# Shaping a minibinder against bacteriophage lambda head decoration protein D

The surface that this binder covers on bacteriophage lambda head decoration protein D is made of loops. One stretch is rich in glycine and alanine, residues that leave backbone groups accessible, while a neighbouring stretch presents leucine, proline and isoleucine. A 64-residue minibinder lays its strands and connecting loops across both.

Target sequence: MAAMSDYLENALLNATLRGQAWVAPATVYLALYTADPTDAKTGTEVSGGAYVRQTITFNAPANGVAVSSADVLFPIASASWGTVTHIGILDAATEGNLLYHGALTNTKTIASADQLKIAAGDVSITLA

Starting binder sequence: DEPIIYIFLAKMKDHYRLQLIEEFGKEGEMLEDVDFKTLDDAKERAMELAMEYPDAEMYEGTYQ

This is the structural model for those sequences.
Amino acid sequence: MAAMSDYLENALLNATLRGQAWVAPATVYLALYTADPTDAKTGTEVSGGAYVRQTITFNAPANGVAVSSADVLFPIASASWGTVTHIGILDAATEGNLLYHGALTNTKTIASADQLKIAAGDVSITLA
Amino acid sequence: DEPIIYIFLAKMKDHYRLQLIEEFGKEGEMLEDVDFKTLDDAKERAMELAMEYPDAEMYEGTYQ
């Protein structure tokens, strides 16, 4: 189940109710987590083994749903990434603000020499 | 002390993606992330990078 981060919730409330503009990121990134990123806690993001966040793109939303528009292919793991349990969508390639996060339906253990692909349509963000 | 350099060439649905990744300790940074229309152009860039980073680890991924 996907959830909006505290950062984004406050940004949207400020923008919609308080006249404070929010600047949309030009590019968003898909990140992998081995522990739930949760609200104020960033969780445990994968690190090492050639892991880097990957850009992700979405179709125009309909009925409050946006789905990923293209495959996301991570580098081949040069060392174990562990068991990926959650994903996050962030506004920067490193550090940055968490926008959305969610648990995977099925966890994925990524060993050395494995490669993770997230097919188009597999990431779906639903608001109400 | 030395970073690990990865050159990752990925076949995507309708293009090719070349990523140059520098990893220092457990922190990775994407130094180059470019798309090419043809495999030949992607391979040419990958070879240029391999000459610049002779110890780079080379990997190739494939979209299904």

All structures here are predicted, and every verdict on binding is computed from them rather than measured. Each mutant carries one edit to the binder and is compared with the incumbent, the best design up to that point.

## Strands facing Ile76, Val52 and Leu73 of the target

The E60T edit, in strand 4, is predicted to impair binding. The binder's Glu60 only grazes target Ile76, yet with threonine in its place the model cannot position the binder with confidence. So faint an original contact does not explain the result.

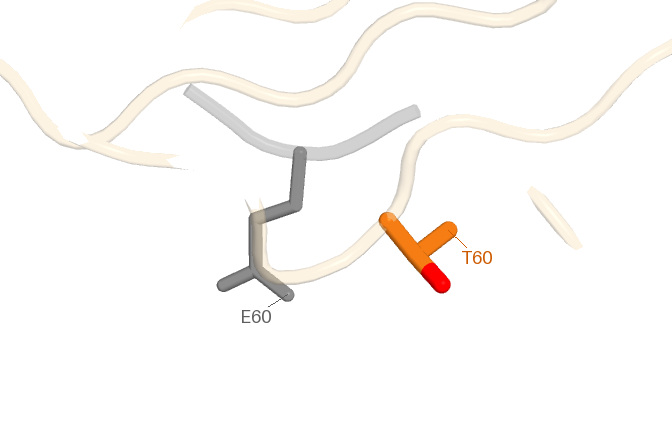
The E60T site, with no target residue near enough to draw; in the close-ups, old side chains are gray, new ones orange and target residues blue. In every panel, a dashed line is a polar contact in that particular model; the text follows the consensus of the predictions, so the two can differ.

F8Q, in strand 1, gives a better predicted binder. Phe8 rests against target Phe74, Pro75 and Ile76. Glutamine keeps the latter two contacts and adds a hydrogen bond to the Ile76 backbone, which a phenyl ring cannot form. Elsewhere, binder Arg17 gains a hydrogen bond to the backbone of target Leu73, while binder Gln19 loses one to target Gln54. The patch looks hydrophobic, but its accessible backbone appears to reward a polar partner. The F8Q mutant becomes the incumbent.

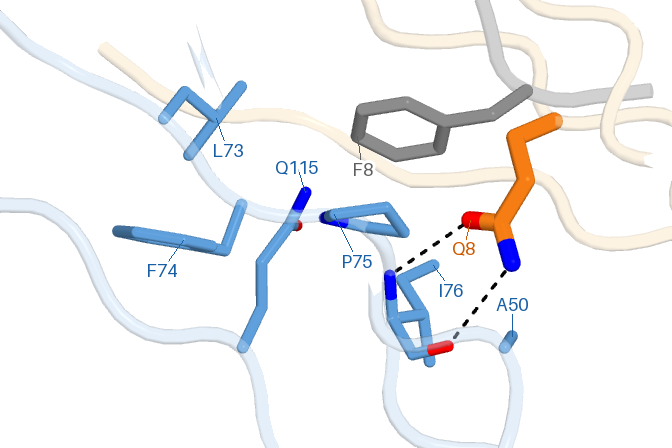
F8Q with target Ala50, Leu73, Phe74, Pro75, Ile76 and Gln115.

With E29T, in strand 3, predicted binding is essentially unchanged. Glutamate and threonine alike merely brush target Val52. A backbone hydrogen bond appears between binder Gln64 and target Lys117, but it brings no clear benefit, and the edit is not kept.

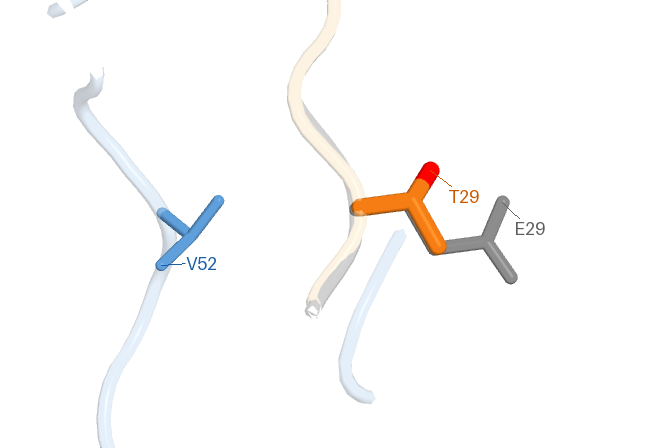
E29T beside target Val52.

A10T is predicted to improve binding. Ala10, in strand 1, scarcely reaches target Leu73, whereas threonine forms a hydrogen bond to target Gln115. A small hydroxyl-bearing side chain probably suits this spot because it reaches a polar partner while adding little bulk. The incumbent is now F8Q/A10T.

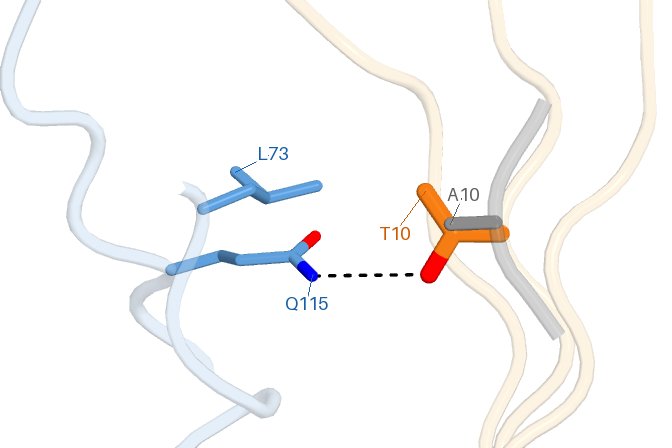
A10T with target Leu73 and Gln115.

## Strand 4, the C-terminus and the edge of strand 1

The Y59I mutant is a poorer predicted binder. In the incumbent, Tyr59 of strand 4 lies against both Ile76 and Ser78 of the target. Isoleucine retains only Ile76, and binder Tyr63 also stops packing against target Asp71. The longer, flatter tyrosine seems to cover a span that a compact branched side chain cannot, so it stays.

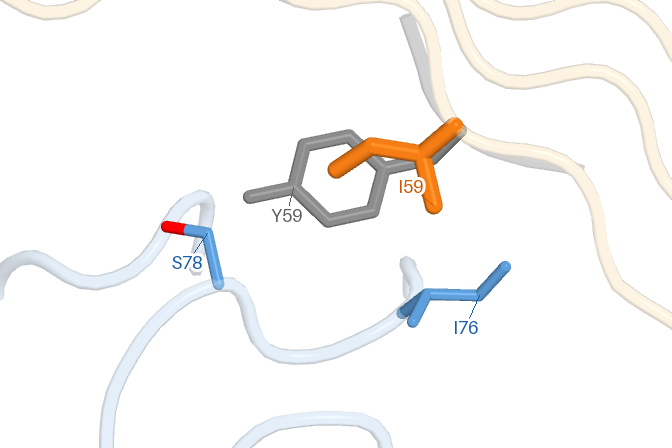
Y59I with target Ile76 and Ser78.

E60S leaves predicted binding about where it was. Serine, like glutamate, makes only marginal contact with target Ile76. The charge at binder position 60 therefore appears dispensable, and its loss is unlikely to account for the threonine result. The incumbent stands.

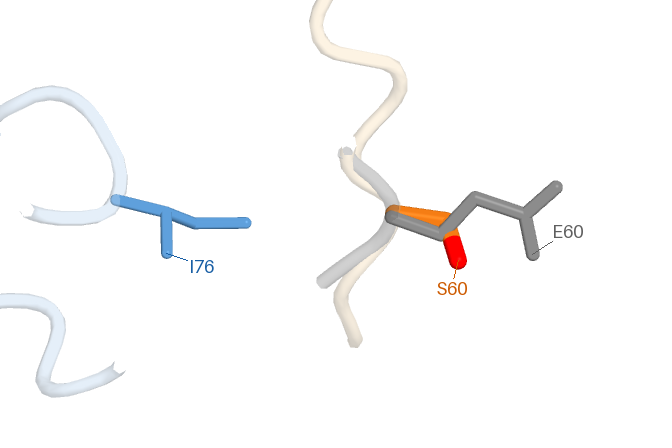
E60S beside target Ile76.

Q64W, at the binder's C-terminus, is predicted to impair binding. Gln64 sits at the fringe of target Lys117, and the mutant forms a hydrogen bond to that lysine through its backbone. The large indole ring finds no surface to pack against, but the contacts offer no clear cause for the decline. Glutamine is retained.

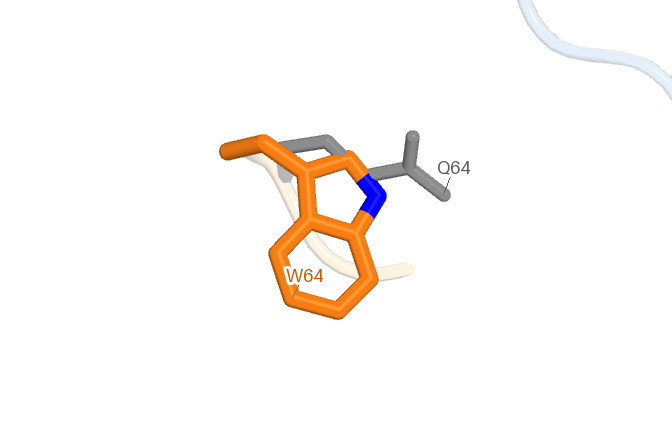
The Q64W site, with no target residue close enough to be shown.

Y6I yields a much poorer predicted binder. Tyr6, in strand 1, packs against target Ala50 and Ser78 and also hydrogen-bonds to Ser78. Isoleucine keeps Ala50 alone. Lacking both the reach and the hydroxyl of tyrosine, it apparently cannot bridge the two target loops, and the edit is discarded.

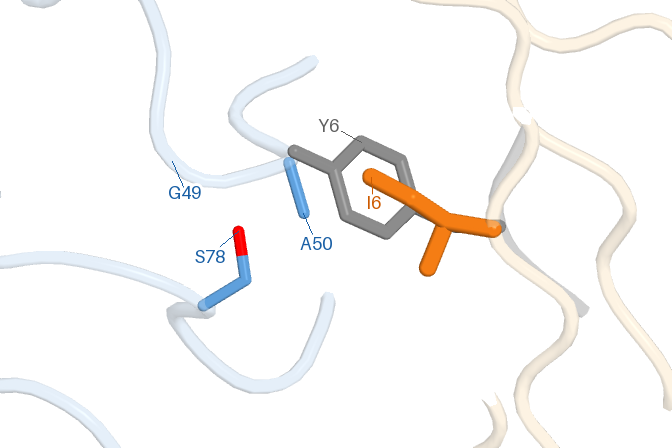
Y6I with target Gly49, Ala50 and Ser78.

Q64L makes no appreciable difference to predicted binding. Leucine remains as peripheral to target Lys117 as glutamine is, so added hydrophobicity seems to have nothing to act on at this end of the binder. The incumbent is unchanged.

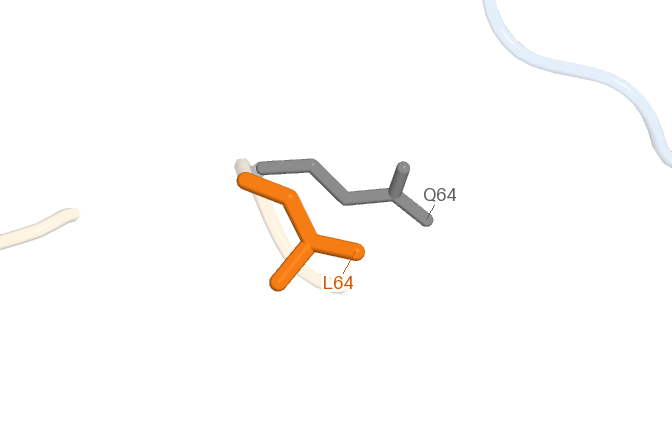
The Q64L site, where no target residue lies within drawing range.

## Around the target's glycine-rich loop

G28W, in strand 3, is predicted to impair binding. Gly28 lightly touches target Tyr51, Val52 and Thr94. Tryptophan packs against all three, reaches target Glu45 and Arg53, and hydrogen-bonds to the backbone of target Ala93. However, binder Lys26 loses both its packing against target Gly48 and their backbone-to-backbone hydrogen bond. The new bulk probably displaces the neighbouring binder loop, at a cost that the added contacts do not repay. Glycine stays.

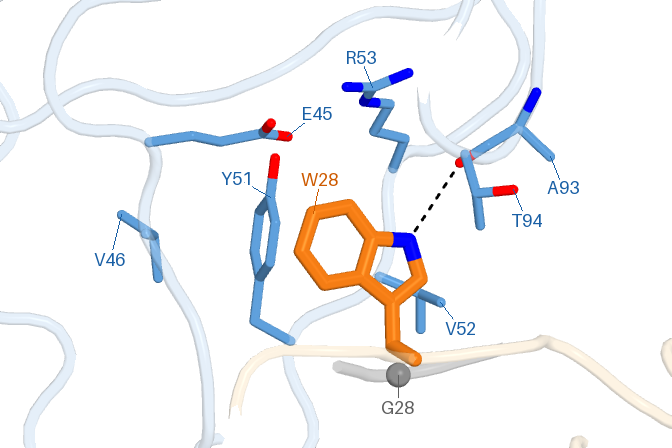
G28W among target Glu45, Val46, Tyr51, Val52, Arg53, Ala93 and Thr94.

The Y6H mutant is a poorer predicted binder than the incumbent. Histidine, like isoleucine, keeps the contact with target Ala50 but loses both packing and hydrogen bonding to target Ser78. The penalty is smaller than with isoleucine, yet a polar aromatic ring is evidently not enough. Tyrosine's length probably matters, and Tyr6 is retained.

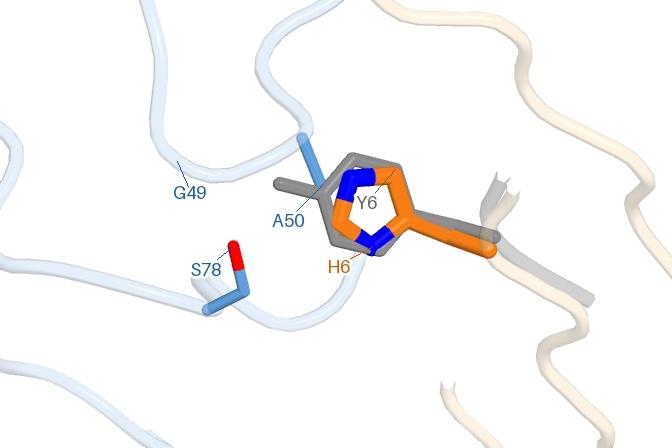
Y6H with target Gly49, Ala50 and Ser78.

I21E, in strand 2, is predicted to impair binding severely. Ile21 nestles against target Val52 and Pro75, joining two nonpolar side chains from different loops. With glutamate, no reliable bound arrangement emerges. A likely reason is the cost of stripping water from a carboxylate that has no positive partner in this pair. The edit is rejected.

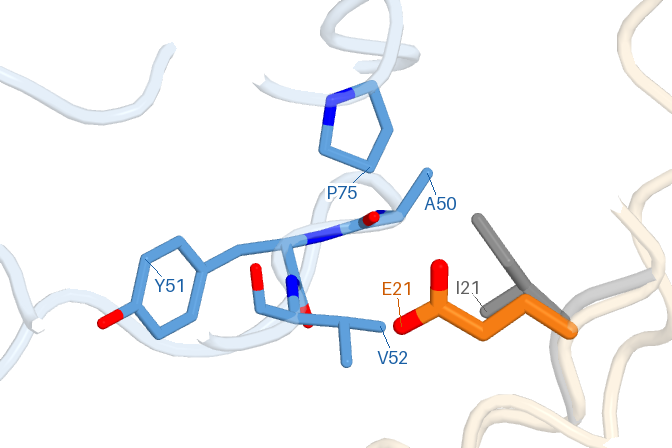
The I21E mutant overlaid on the incumbent's pose, with target Ala50, Tyr51, Val52 and Pro75.

E23L, further along strand 2, makes a far poorer predicted binder. Glu23 packs against target Gly48 and hydrogen-bonds to the backbone of target Gly49 and Ala50. Leucine preserves the packing but can form neither bond, and binder Lys26 also ceases to pack against Gly48. A carboxylate is well suited to accepting hydrogen bonds from backbone NH groups, which may be why this loop favors it. Glu23 remains.

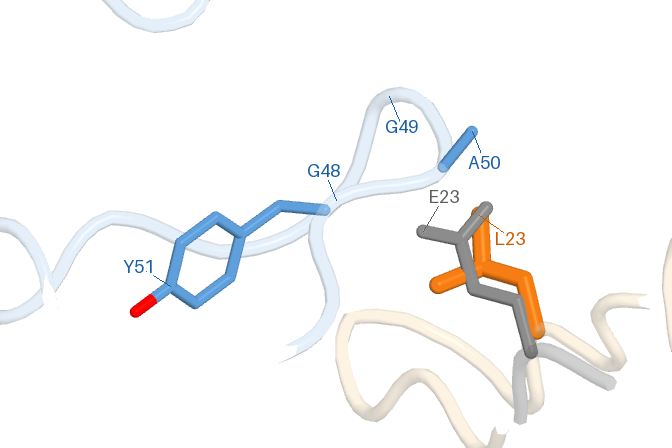
E23L against target Gly48, Gly49, Ala50 and Tyr51.

I21N is predicted to impair binding greatly. Asparagine still touches target Val52 but loses Pro75, and new packing between binder Thr10 and target Leu73 does not compensate. Since a neutral amide fares badly too, charge alone cannot explain the needs of this position. It appears to call for nonpolar bulk, and isoleucine is kept.

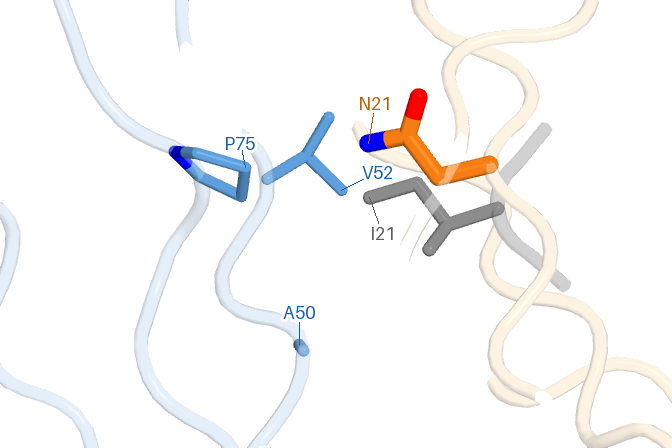
I21N with target Ala50, Val52 and Pro75.

## Strands 4, 2 and 3 revisited

E60A is about as good a predicted binder as the incumbent and is not adopted. Alanine, too, only skims target Ile76. With both serine and alanine tolerated, the earlier setback seems particular to threonine, for reasons the contacts do not reveal.

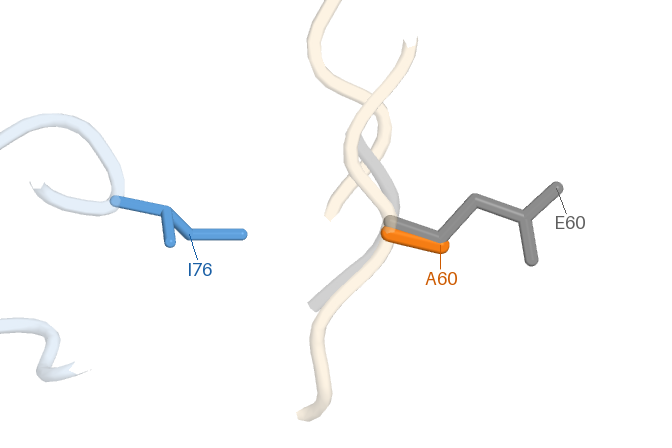
E60A beside target Ile76.

For E23S, the prediction is sharply impaired binding. Serine makes no consistent contact with the target, so the bonds to the backbone of target Gly49 and Ala50 vanish. Binder Lys26 also loses its packing and backbone hydrogen bond with target Gly48. Together with the leucine mutant, this suggests that position 23 needs both reach and hydrogen-bond acceptors, and that it helps to seat Lys26. Glutamate is again retained.

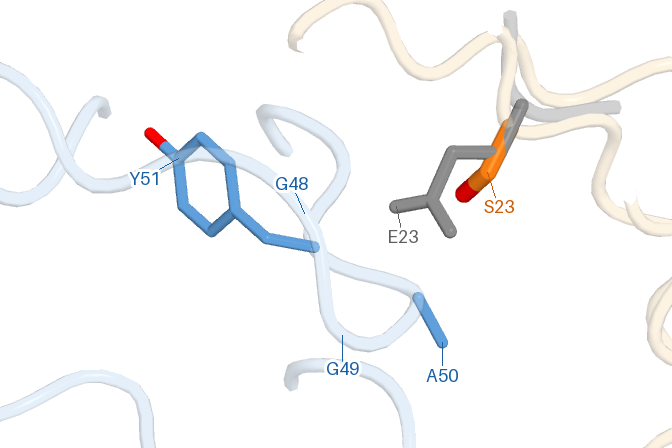
E23S with target Gly48, Gly49, Ala50 and Tyr51.

Q19M, in strand 2, produces a better predicted binder. Since the F8Q edit, Gln19 has had only glancing contact with target Gln54 and Pro75. Methionine packs against Pro75, and binder Thr10 gains packing against target Leu73. A flexible nonpolar chain plausibly suits the proline ring better than an amide that no longer bonds to the target. F8Q/A10T/Q19M takes over as the incumbent.

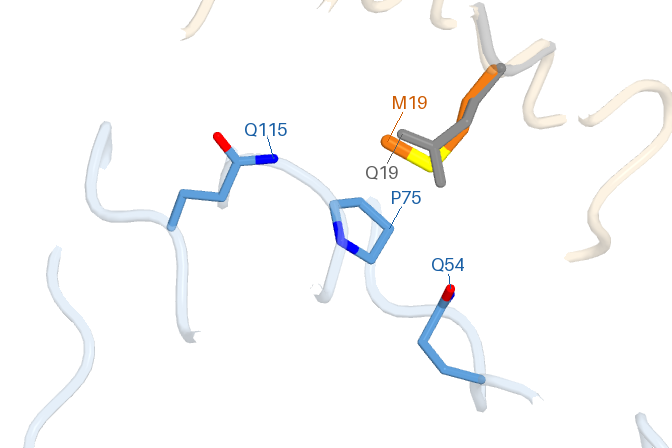
Q19M with target Gln54, Pro75 and Gln115.

The G28R mutant is a much poorer predicted binder. Where glycine makes only light contact, arginine packs against target Tyr51 and Val52 and forms a salt bridge with target Glu45, but it also brings positive charge close to target Arg53. Binder Lys26 loses its packing against target Ser47 and Gly48, along with its backbone hydrogen bond to Gly48. Both large replacements thus disturb the same binder loop, which points to a shortage of room, perhaps compounded here by repulsion. The edit is dropped.

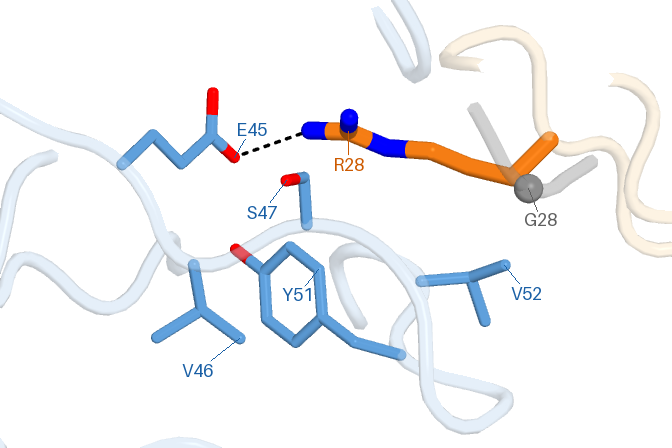
G28R among target Glu45, Val46, Ser47, Tyr51 and Val52.

## The assembled interface

The best design overall is F8Q/A10T/Q19M. It is a far better predicted binder than the starting design, and its interface is modelled with confidence.

Final binder sequence: DEPIIYIQLTKMKDHYRLMLIEEFGKEGEMLEDVDFKTLDDAKERAMELAMEYPDAEMYEGTYQ

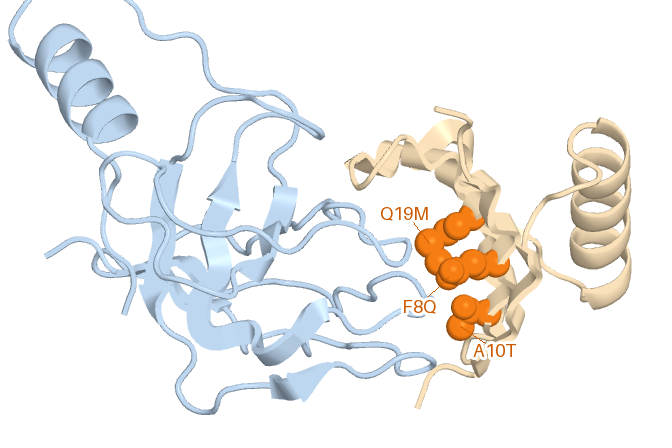
The final complex, with the target pale blue, the binder pale orange and side chains that differ from the start as orange spheres.

The predictions favor a nonpolar centre flanked by well-placed hydrogen bonds. At the centre, binder Ile21 covers target Val52 and Pro75, with Met19 adding to the packing on Pro75. Around it, the binder needs a carboxylate with the reach of Glu23 for the backbone of target Gly49 and Ala50, an amide at position 8 for the backbone of target Ile76, and a small hydroxyl at position 10 for target Gln115. Tyrosine is preferred at binder positions 6 and 59, where it extends to target Ser78. Binder Arg17, Lys26 and Tyr63 also form hydrogen bonds in the final model, though none is edited directly.

The same predictions argue against polar side chains at binder position 21, short or nonpolar ones at 23, and bulk at 28, where glycine appears to let Lys26 lie against target Gly48. Peripheral positions 29, 60 and 64 offer no predicted gain from the edits tried, and threonine at 60 and tryptophan at 64 are best avoided.